# An Antibody Fv Against a Bacteroidota Four-Helix Bundle Protein

The starting design was an antibody Fv that lay across the helices of its target, a four-helix bundle protein from Bacteroidota. All structures and binding effects described here came from prediction, not laboratory measurement.

Target sequence: MKLEELNIYKSADEISDTIWSIVETWDYYKKDTLGKQLVRAADSISANIAEGYGRFFFKENRNFCSYSRGSLLETKNWLGKAFRRKMISNETYNSLIADLDSLHKSLNGYIKYIKQQASDKKPSKPIS

Starting design: VH: EVTLKESGPALVKPTQTLTLTCTFSGFGKYTYQRQRGWIRQPPGKALEWLANIYRNDDKDYNPSLKNRLTISKDTSKNQVVLTMTNMDPVDTATYYCARVRADDVIVWGQGTMVTVSS VL: DIQMTQSPSSLSASVGDRVTITCLASEDIFNQLAWYQQKPGKAPKLLIYAADNLESGVPSRFSGSGSGTDYTLTISSLQPEDFATYYCQQGVLVYYTFGGGTKVEIK

Structure prediction before any mutation:
Amino acid sequence: MKLEELNIYKSADEISDTIWSIVETWDYYKKDTLGKQLVRAADSISANIAEGYGRFFFKENRNFCSYSRGSLLETKNWLGKAFRRKMISNETYNSLIADLDSLHKSLNGYIKYIKQQASDKKPSKPIS
Amino acid sequence: EVTLKESGPALVKPTQTLTLTCTFSGFGKYTYQRQRGWIRQPPGKALEWLANIYRNDDKDYNPSLKNRLTISKDTSKNQVVLTMTNMDPVDTATYYCARVRADDVIVWGQGTMVTVSS
Amino acid sequence: DIQMTQSPSSLSASVGDRVTITCLASEDIFNQLAWYQQKPGKAPKLLIYAADNLESGVPSRFSGSGSGTDYTLTISSLQPEDFATYYCQQGVLVYYTFGGGTKVEIK
């Protein structure tokens, strides 16, 4: 299974691209403050999945997927601020939160699987 | 309210190329360009995924059909287009466009029946 | 390629019965499993995502369970409107695959 075939990775990447396109429309002040933090958090969701996927042991993969989950929650935090500061519409906010909540559940399922494999002390990939 | 509507021919002759268009409505500006796809269902048979297109224009195709499928989008028209070459009677099916969330399909179009016969 | 095997292919039950449908994946799918309901002449409708999460607007009599390769859809008290065909689908890979379907008929 290649990383680009993994749906939680592709979904995280799709969401971060959507957030990029939103932030790209903001004025300089909004980009340089909230925008920087939001884009960084959003991009980290997929980046942490990718890094965990490249790790040899399930325990390391689990750790990075946990960091991905943390970045997901941080993304929701920044989106909440953007919404309350009227920087995004109600429709855009609700759509993104719904997608992030769905991704969160999928990521939890993946982490649960990895956690079970790590307790068995098995490599995440063949030793080579 | 989100709606997806398929359009295209109801009848196609063997060897011809099928072109289907999916028009999206009810989406907000940033959500309608999200991951979208096509799924078909032959009469009385199971669902078969065909292709997805992503916001960044990446594409994934069903490996058994990849040489016959092309998916594209027209952002200005809120449309996604599927082209399937060299149609055969076994390709007779209802074709659905879909809004795809990574793990699942959250919105289905009404479907369009395509019959392939002489 | 991940194959999805549904059982039974069909069943008949009475209103009020508890109905269980099974889906078996050819490899671990990490709870990335969806259930769909399809009524005759209609498009499928998402019921359950990520194995056990109820989609908004779906009645609470529907529930999902399972892990690894074995997954189950349960209808706790069958209603007349639940007459339909049900499909499972793996979503761990971009190459979605569906089960063969289970037709539920009401006696």

Residues are numbered sequentially along each chain. Heavy-chain Arg34, Asp58 and Arg99 formed salt bridges with a charged patch comprising target Lys10, Glu14 and Asp99. The third light-chain loop paired its backbone with target Glu5 and Asn7, while light-chain Phe30 rested against target Tyr110 and Tyr113. Each variant was made from, and compared with, the best design so far, called the baseline.

## Heavy-chain Tyr30Thr/Thr31Val

With Tyr30Thr/Thr31Val in the first heavy-chain loop, the Fv was predicted to grip the target more loosely than the baseline did. Tyr30 had covered target Ser21 and Ile22, whereas threonine found no lasting partner. Position 31 merely traded a glancing contact with target Ser95 for one with Thr92. Loss of the ring's reach was the likelier cause.

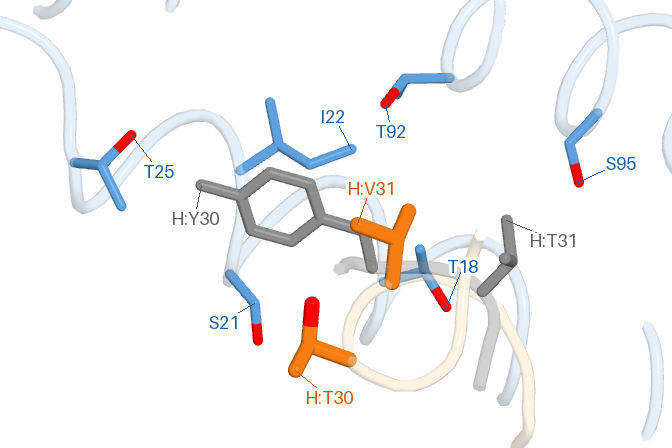
Heavy-chain Tyr30Thr/Thr31Val, with old side chains in gray, new ones in orange, and target residues including Ser21, Ile22, Thr92 and Ser95 in blue. The close-ups each come from a single predicted structure, whose polar contacts are dashed; a bond that most other predictions lack is treated as absent in the text.

## Heavy-chain Phe27Glu/Asn56Gln

Predicted binding after Phe27Glu/Asn56Gln was far worse than the baseline's. Both sites were peripheral: position 27 lost a faint contact with target Glu91, and position 56, in the second loop, still grazed target Asp17. Elsewhere, heavy-chain Gln35 and Arg55 lost their backbone hydrogen bonds to target Glu14, suggesting that the loops had shifted.

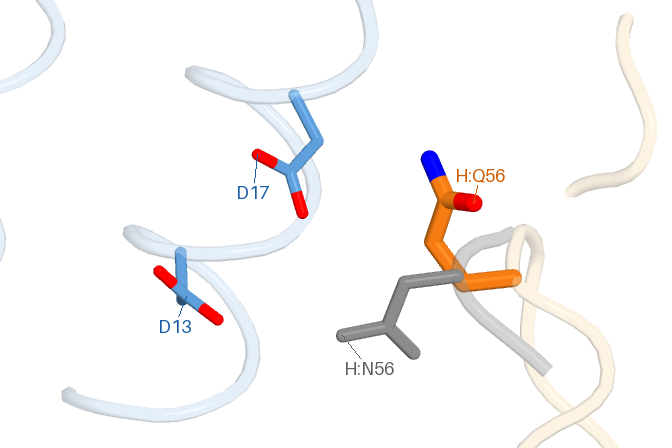
Heavy-chain Asn56Gln beside target Asp13 and Asp17.

## Heavy-chain Arg55Asn/light-chain Val94Arg

The Arg55Asn/Val94Arg variant was computed to bind far less strongly than the baseline. Heavy-chain Arg55 had lain along target Asp17 and Thr18 and hydrogen-bonded to Glu14 and Ser21; the shorter asparagine only brushed Glu14. Light-chain Arg94 gained a bond to the backbone of target Glu4 but brought positive charge near target Lys10. Both lost contact and repulsion may have contributed.

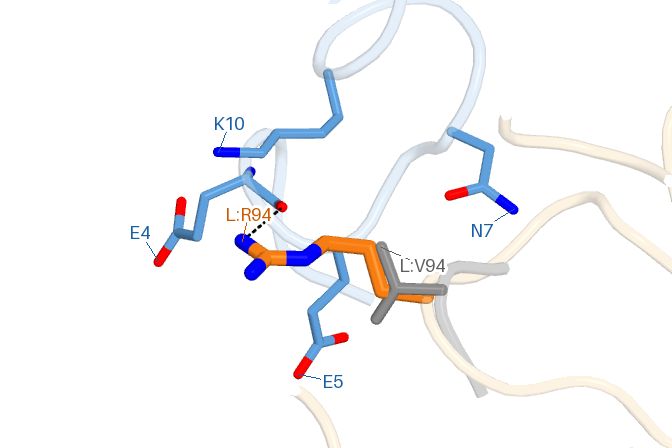
Light-chain Val94Arg among target Glu4, Glu5, Asn7 and Lys10.

## Light-chain Val94Asn

Val94Asn alone was predicted to make a much poorer binder than the baseline. Asparagine kept valine's backbone pairing and contact with target Glu5, so the local contacts did not explain the result. Light-chain Gln32 did lose contacts with target Ser106, hinting at a wider rearrangement.

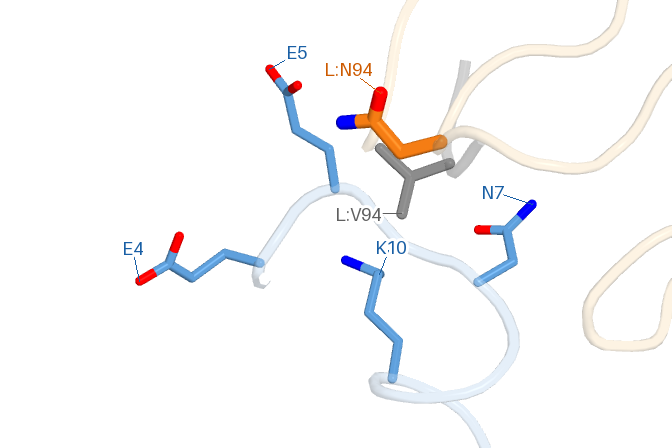
Light-chain Val94Asn with target Glu4, Glu5, Asn7 and Lys10.

## Heavy-chain Gln35Arg/Ala102Ile

Relative to the baseline, Gln35Arg/Ala102Ile favored complex formation in the model. Arg35 kept the backbone hydrogen bond to target Glu14, added a salt bridge to it, and hydrogen-bonded to target Asn7 and Ser11. In the third loop, Ile102 extended nonpolar surface to target Ser102 and Leu103, beyond alanine's reach. Either could have supplied the gain, and both were carried forward.

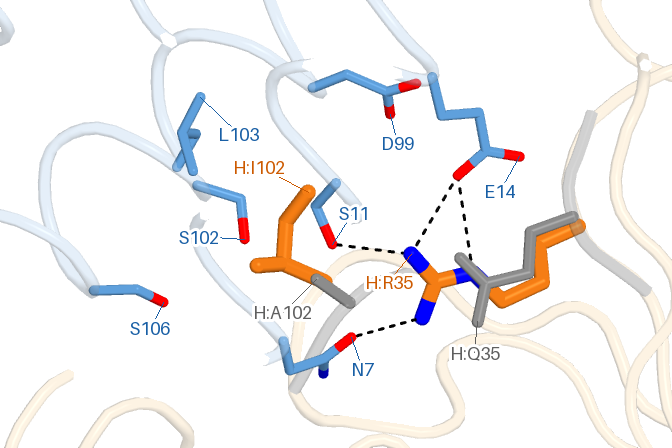
Heavy-chain Gln35Arg/Ala102Ile with target Asn7, Ser11, Glu14, Ser102 and Leu103.

## Heavy-chain Arg35Tyr

Arg35Tyr gave a far worse predicted binder than the new baseline. Tyrosine kept a hydrogen bond to target Ser11 but lost the links to Asn7 and Glu14. A rigid, neutral ring apparently could not serve this polar cluster as a flexible cation had.

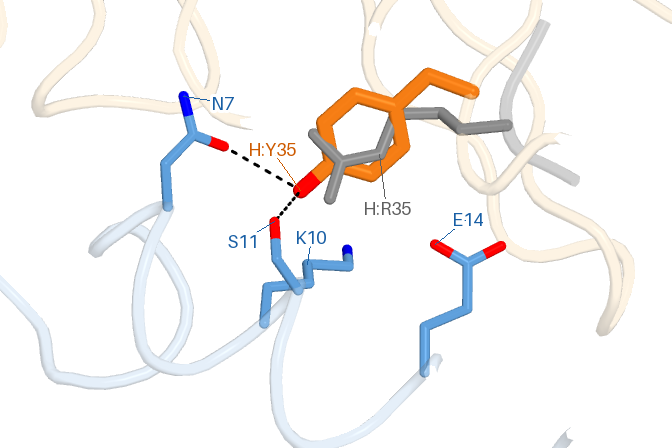
Heavy-chain Arg35Tyr facing target Asn7, Ser11 and Glu14.

## Light-chain Gln32Ser/Asn53Tyr

Once Gln32Ser/Asn53Tyr was made, the modelled grip was looser than the baseline's. First-loop Gln32 had touched target Ser106 and hydrogen-bonded to its backbone, a distance that serine seemed too short to span. Second-loop Tyr53 leaned on target Lys105, as asparagine had, without finding a new partner.

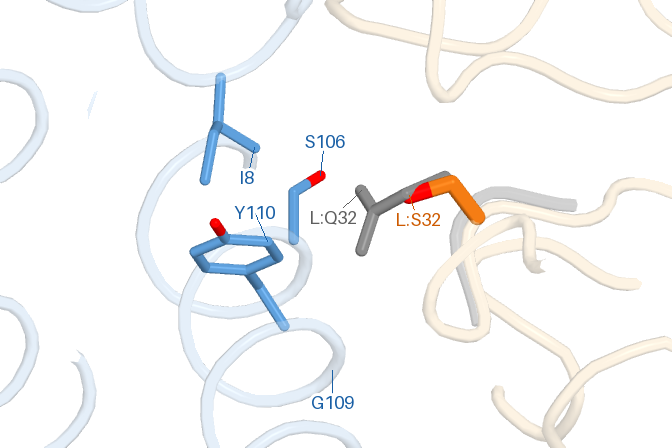
Light-chain Gln32Ser near target Ser106, Gly109 and Tyr110.

## Heavy-chain Arg101Leu/light-chain Asn53Asp

Computed binding after Arg101Leu/Asn53Asp was worse than the baseline's. Heavy-chain Leu101 retained contact with target Ser102 and also met Asp99, placing a nonpolar group beside a carboxylate, probably a poor match. Light-chain Asp53 nearly lost contact with target Lys105 despite their opposite charges. The two effects could not be separated.

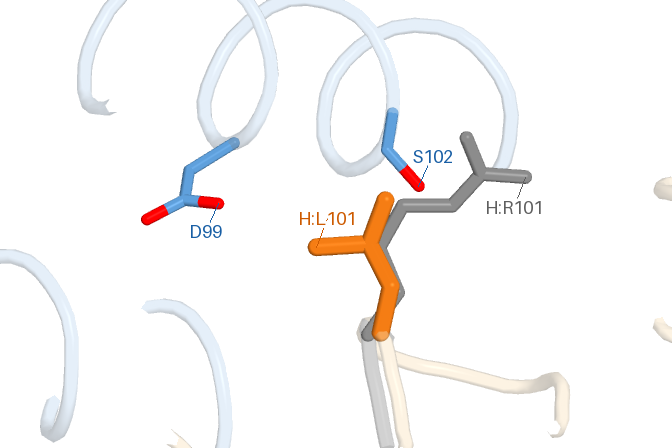
Heavy-chain Arg101Leu beside target Asp99 and Ser102.

## Heavy-chain Arg55Leu

The Arg55Leu variant was predicted to bind more strongly than the baseline. Arginine had touched target Thr18 and hydrogen-bonded to Ser21. Leucine gave up that bond but settled against target Glu14, Asp17 and Thr18, with its backbone bonded to Glu14. Even polar residues offer carbon surface, which leucine seemed to fit better than arginine or the earlier asparagine. Leu55 joined the baseline.

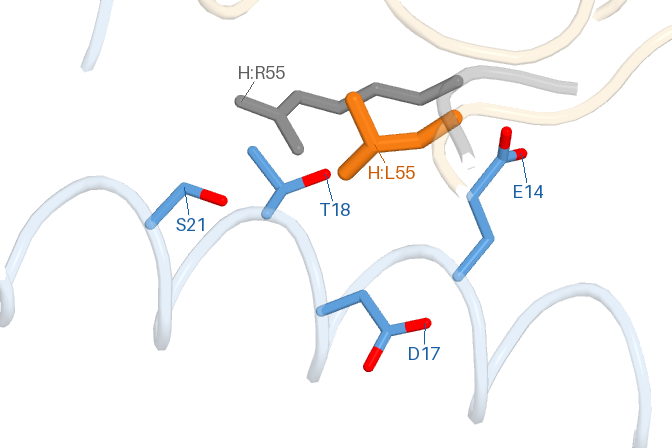
Heavy-chain Arg55Leu with target Glu14, Asp17, Thr18 and Ser21.

## Heavy-chain Arg99Lys/light-chain Tyr49Lys

Arg99Lys/Tyr49Lys was expected to be a poorer binder than the baseline. Although it conserved the charge, heavy-chain Lys99 lost the salt bridge to target Asp99, perhaps for want of arginine's reach. In the light-chain framework, Lys49 kept tyrosine's contacts with target Ser102 and Lys105 and added a hydrogen bond to Ser102. Neither this nor a new bridge from heavy-chain Arg101 to target Asp99 appeared to compensate.

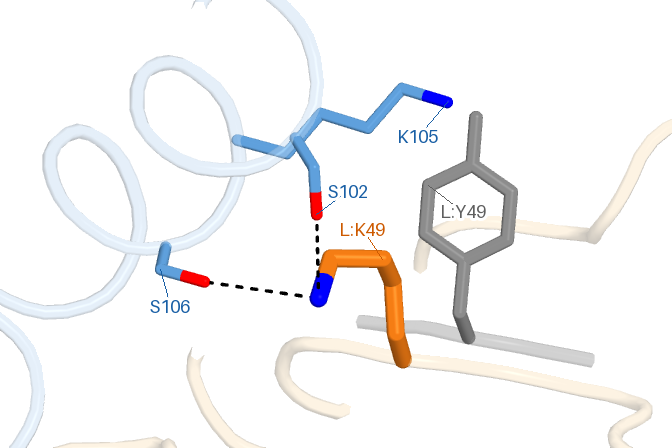
Light-chain Tyr49Lys near target Ser102, Lys105 and Ser106.

## Heavy-chain Leu55Arg/Asp103Ser

Compared with the baseline, Leu55Arg/Asp103Ser was predicted to disfavor complex formation. The restored arginine only skimmed the helix that leucine had fitted, and Ser103 lacked aspartate's hydrogen bond to target Ser106. The earlier single replacement at position 55 suggested that the reversal explained at least part of the decline.

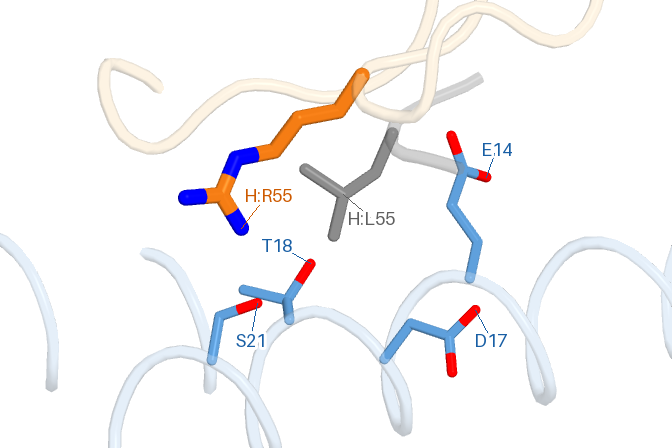
Heavy-chain Leu55Arg with target Glu14, Asp17, Thr18 and Ser21.

## Heavy-chain Asp58Pro/light-chain Val94Thr

Asp58Pro/Val94Thr yielded a far worse binder than the baseline in the model. Heavy-chain Pro58 removed the salt bridge to target Lys10 and may have strained the second loop. Light-chain Thr94, similar to valine in shape but more polar, kept the backbone pairing with target Glu5 and lost contact with Asn7. Neither replacement was tested alone.

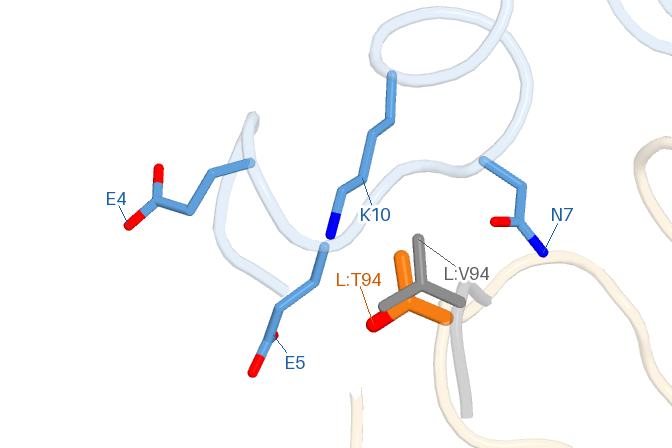
Light-chain Val94Thr among target Glu4, Glu5, Asn7 and Lys10.

## Heavy-chain Tyr30Asn/light-chain Asp28Phe

With Tyr30Asn/Asp28Phe, the Fv was predicted to hold the target less tightly than the baseline did. Heavy-chain Asn30 lost the contacts with target Ser21 and Ile22, as threonine had, and nearby heavy-chain Gly28 lost its backbone bond to target Glu91. Light-chain Phe28 simply took aspartate's place against target Tyr113. The missing tyrosine was again the more plausible cause.

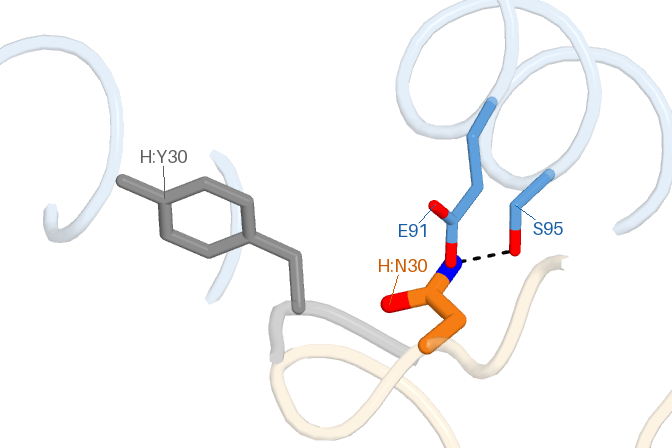
Heavy-chain Tyr30Asn with target Glu91 and Ser95, the old binder superimposed on the new pose.

## Heavy-chain Gly28Pro/light-chain Val92Tyr

Predicted binding after Gly28Pro/Val92Tyr was better than the baseline's. Heavy-chain Pro28 exchanged glycine's hydrogen bond to target Glu91 for close contact with Glu91 and Ser95, and may have stiffened the loop. Light-chain Tyr92 preserved the backbone pairing with target Asn7 while reaching Leu6. Added surface at either site could have helped, and both entered the baseline.

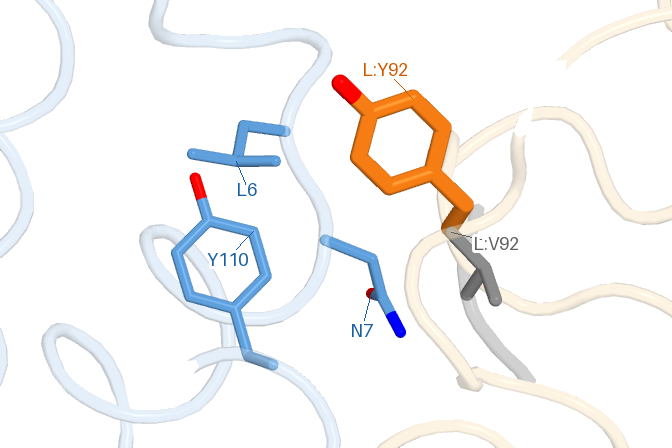
Light-chain Val92Tyr beside target Leu6, Asn7 and Tyr110.

## Heavy-chain Arg35Lys/Asp103Asn

The Arg35Lys/Asp103Asn variant was computed to bind about as strongly as the baseline, which was retained. Lys35 kept the hydrogen bonds to target Asn7, Ser11 and Glu14 without the salt bridge, suggesting that this network mattered more than the ion pair. Asp103 by then only grazed target Asn7 and Ser106, and asparagine did likewise.

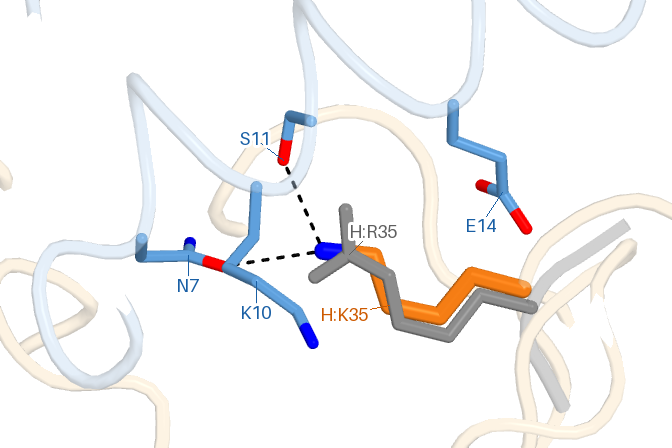
Heavy-chain Arg35Lys facing target Asn7, Ser11 and Glu14.

## The final design and the target's preferences

The best design combined heavy-chain Gly28Pro/Gln35Arg/Arg55Leu/Ala102Ile with light-chain Val92Tyr. Its predicted binding was far better than the starting design's, and its interface was modelled with confidence.

Final design: VH: EVTLKESGPALVKPTQTLTLTCTFSGFPKYTYQRRRGWIRQPPGKALEWLANIYLNDDKDYNPSLKNRLTISKDTSKNQVVLTMTNMDPVDTATYYCARVRIDDVIVWGQGTMVTVSS VL: DIQMTQSPSSLSASVGDRVTITCLASEDIFNQLAWYQQKPGKAPKLLIYAADNLESGVPSRFSGSGSGTDYTLTISSLQPEDFATYYCQQGYLVYYTFGGGTKVEIK

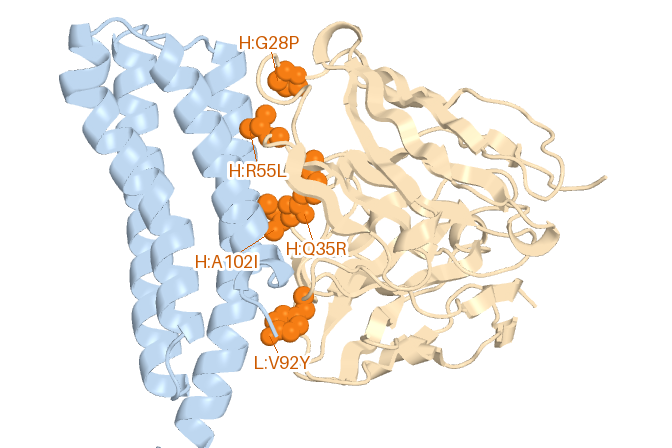
The final complex, with the target in pale blue, the binder in pale orange, and side chains that differ from the start as orange spheres.

In the heavy chain, the predictions favored a long, flexible cation at position 35, facing target Asn7, Ser11 and Glu14, and leucine at 55 along the same helix. Paired replacements gave less direct support for proline at 28, tyrosine at 30 and isoleucine at 102, and for keeping Asp58 and Arg99 opposite target Lys10 and Asp99.

In the light chain, they favored valine at 94, within the loop that paired with the target's backbone, and, less directly, tyrosine at 92 and glutamine at 32. They argued against polar or charged replacements at light-chain 94, tyrosine at heavy-chain 35, and shorter side chains at heavy-chain 30 and 99 or light-chain 32. Overall, this largely polar surface appeared to reward added nonpolar contact, provided the central hydrogen bonds and charge pairs remained in place.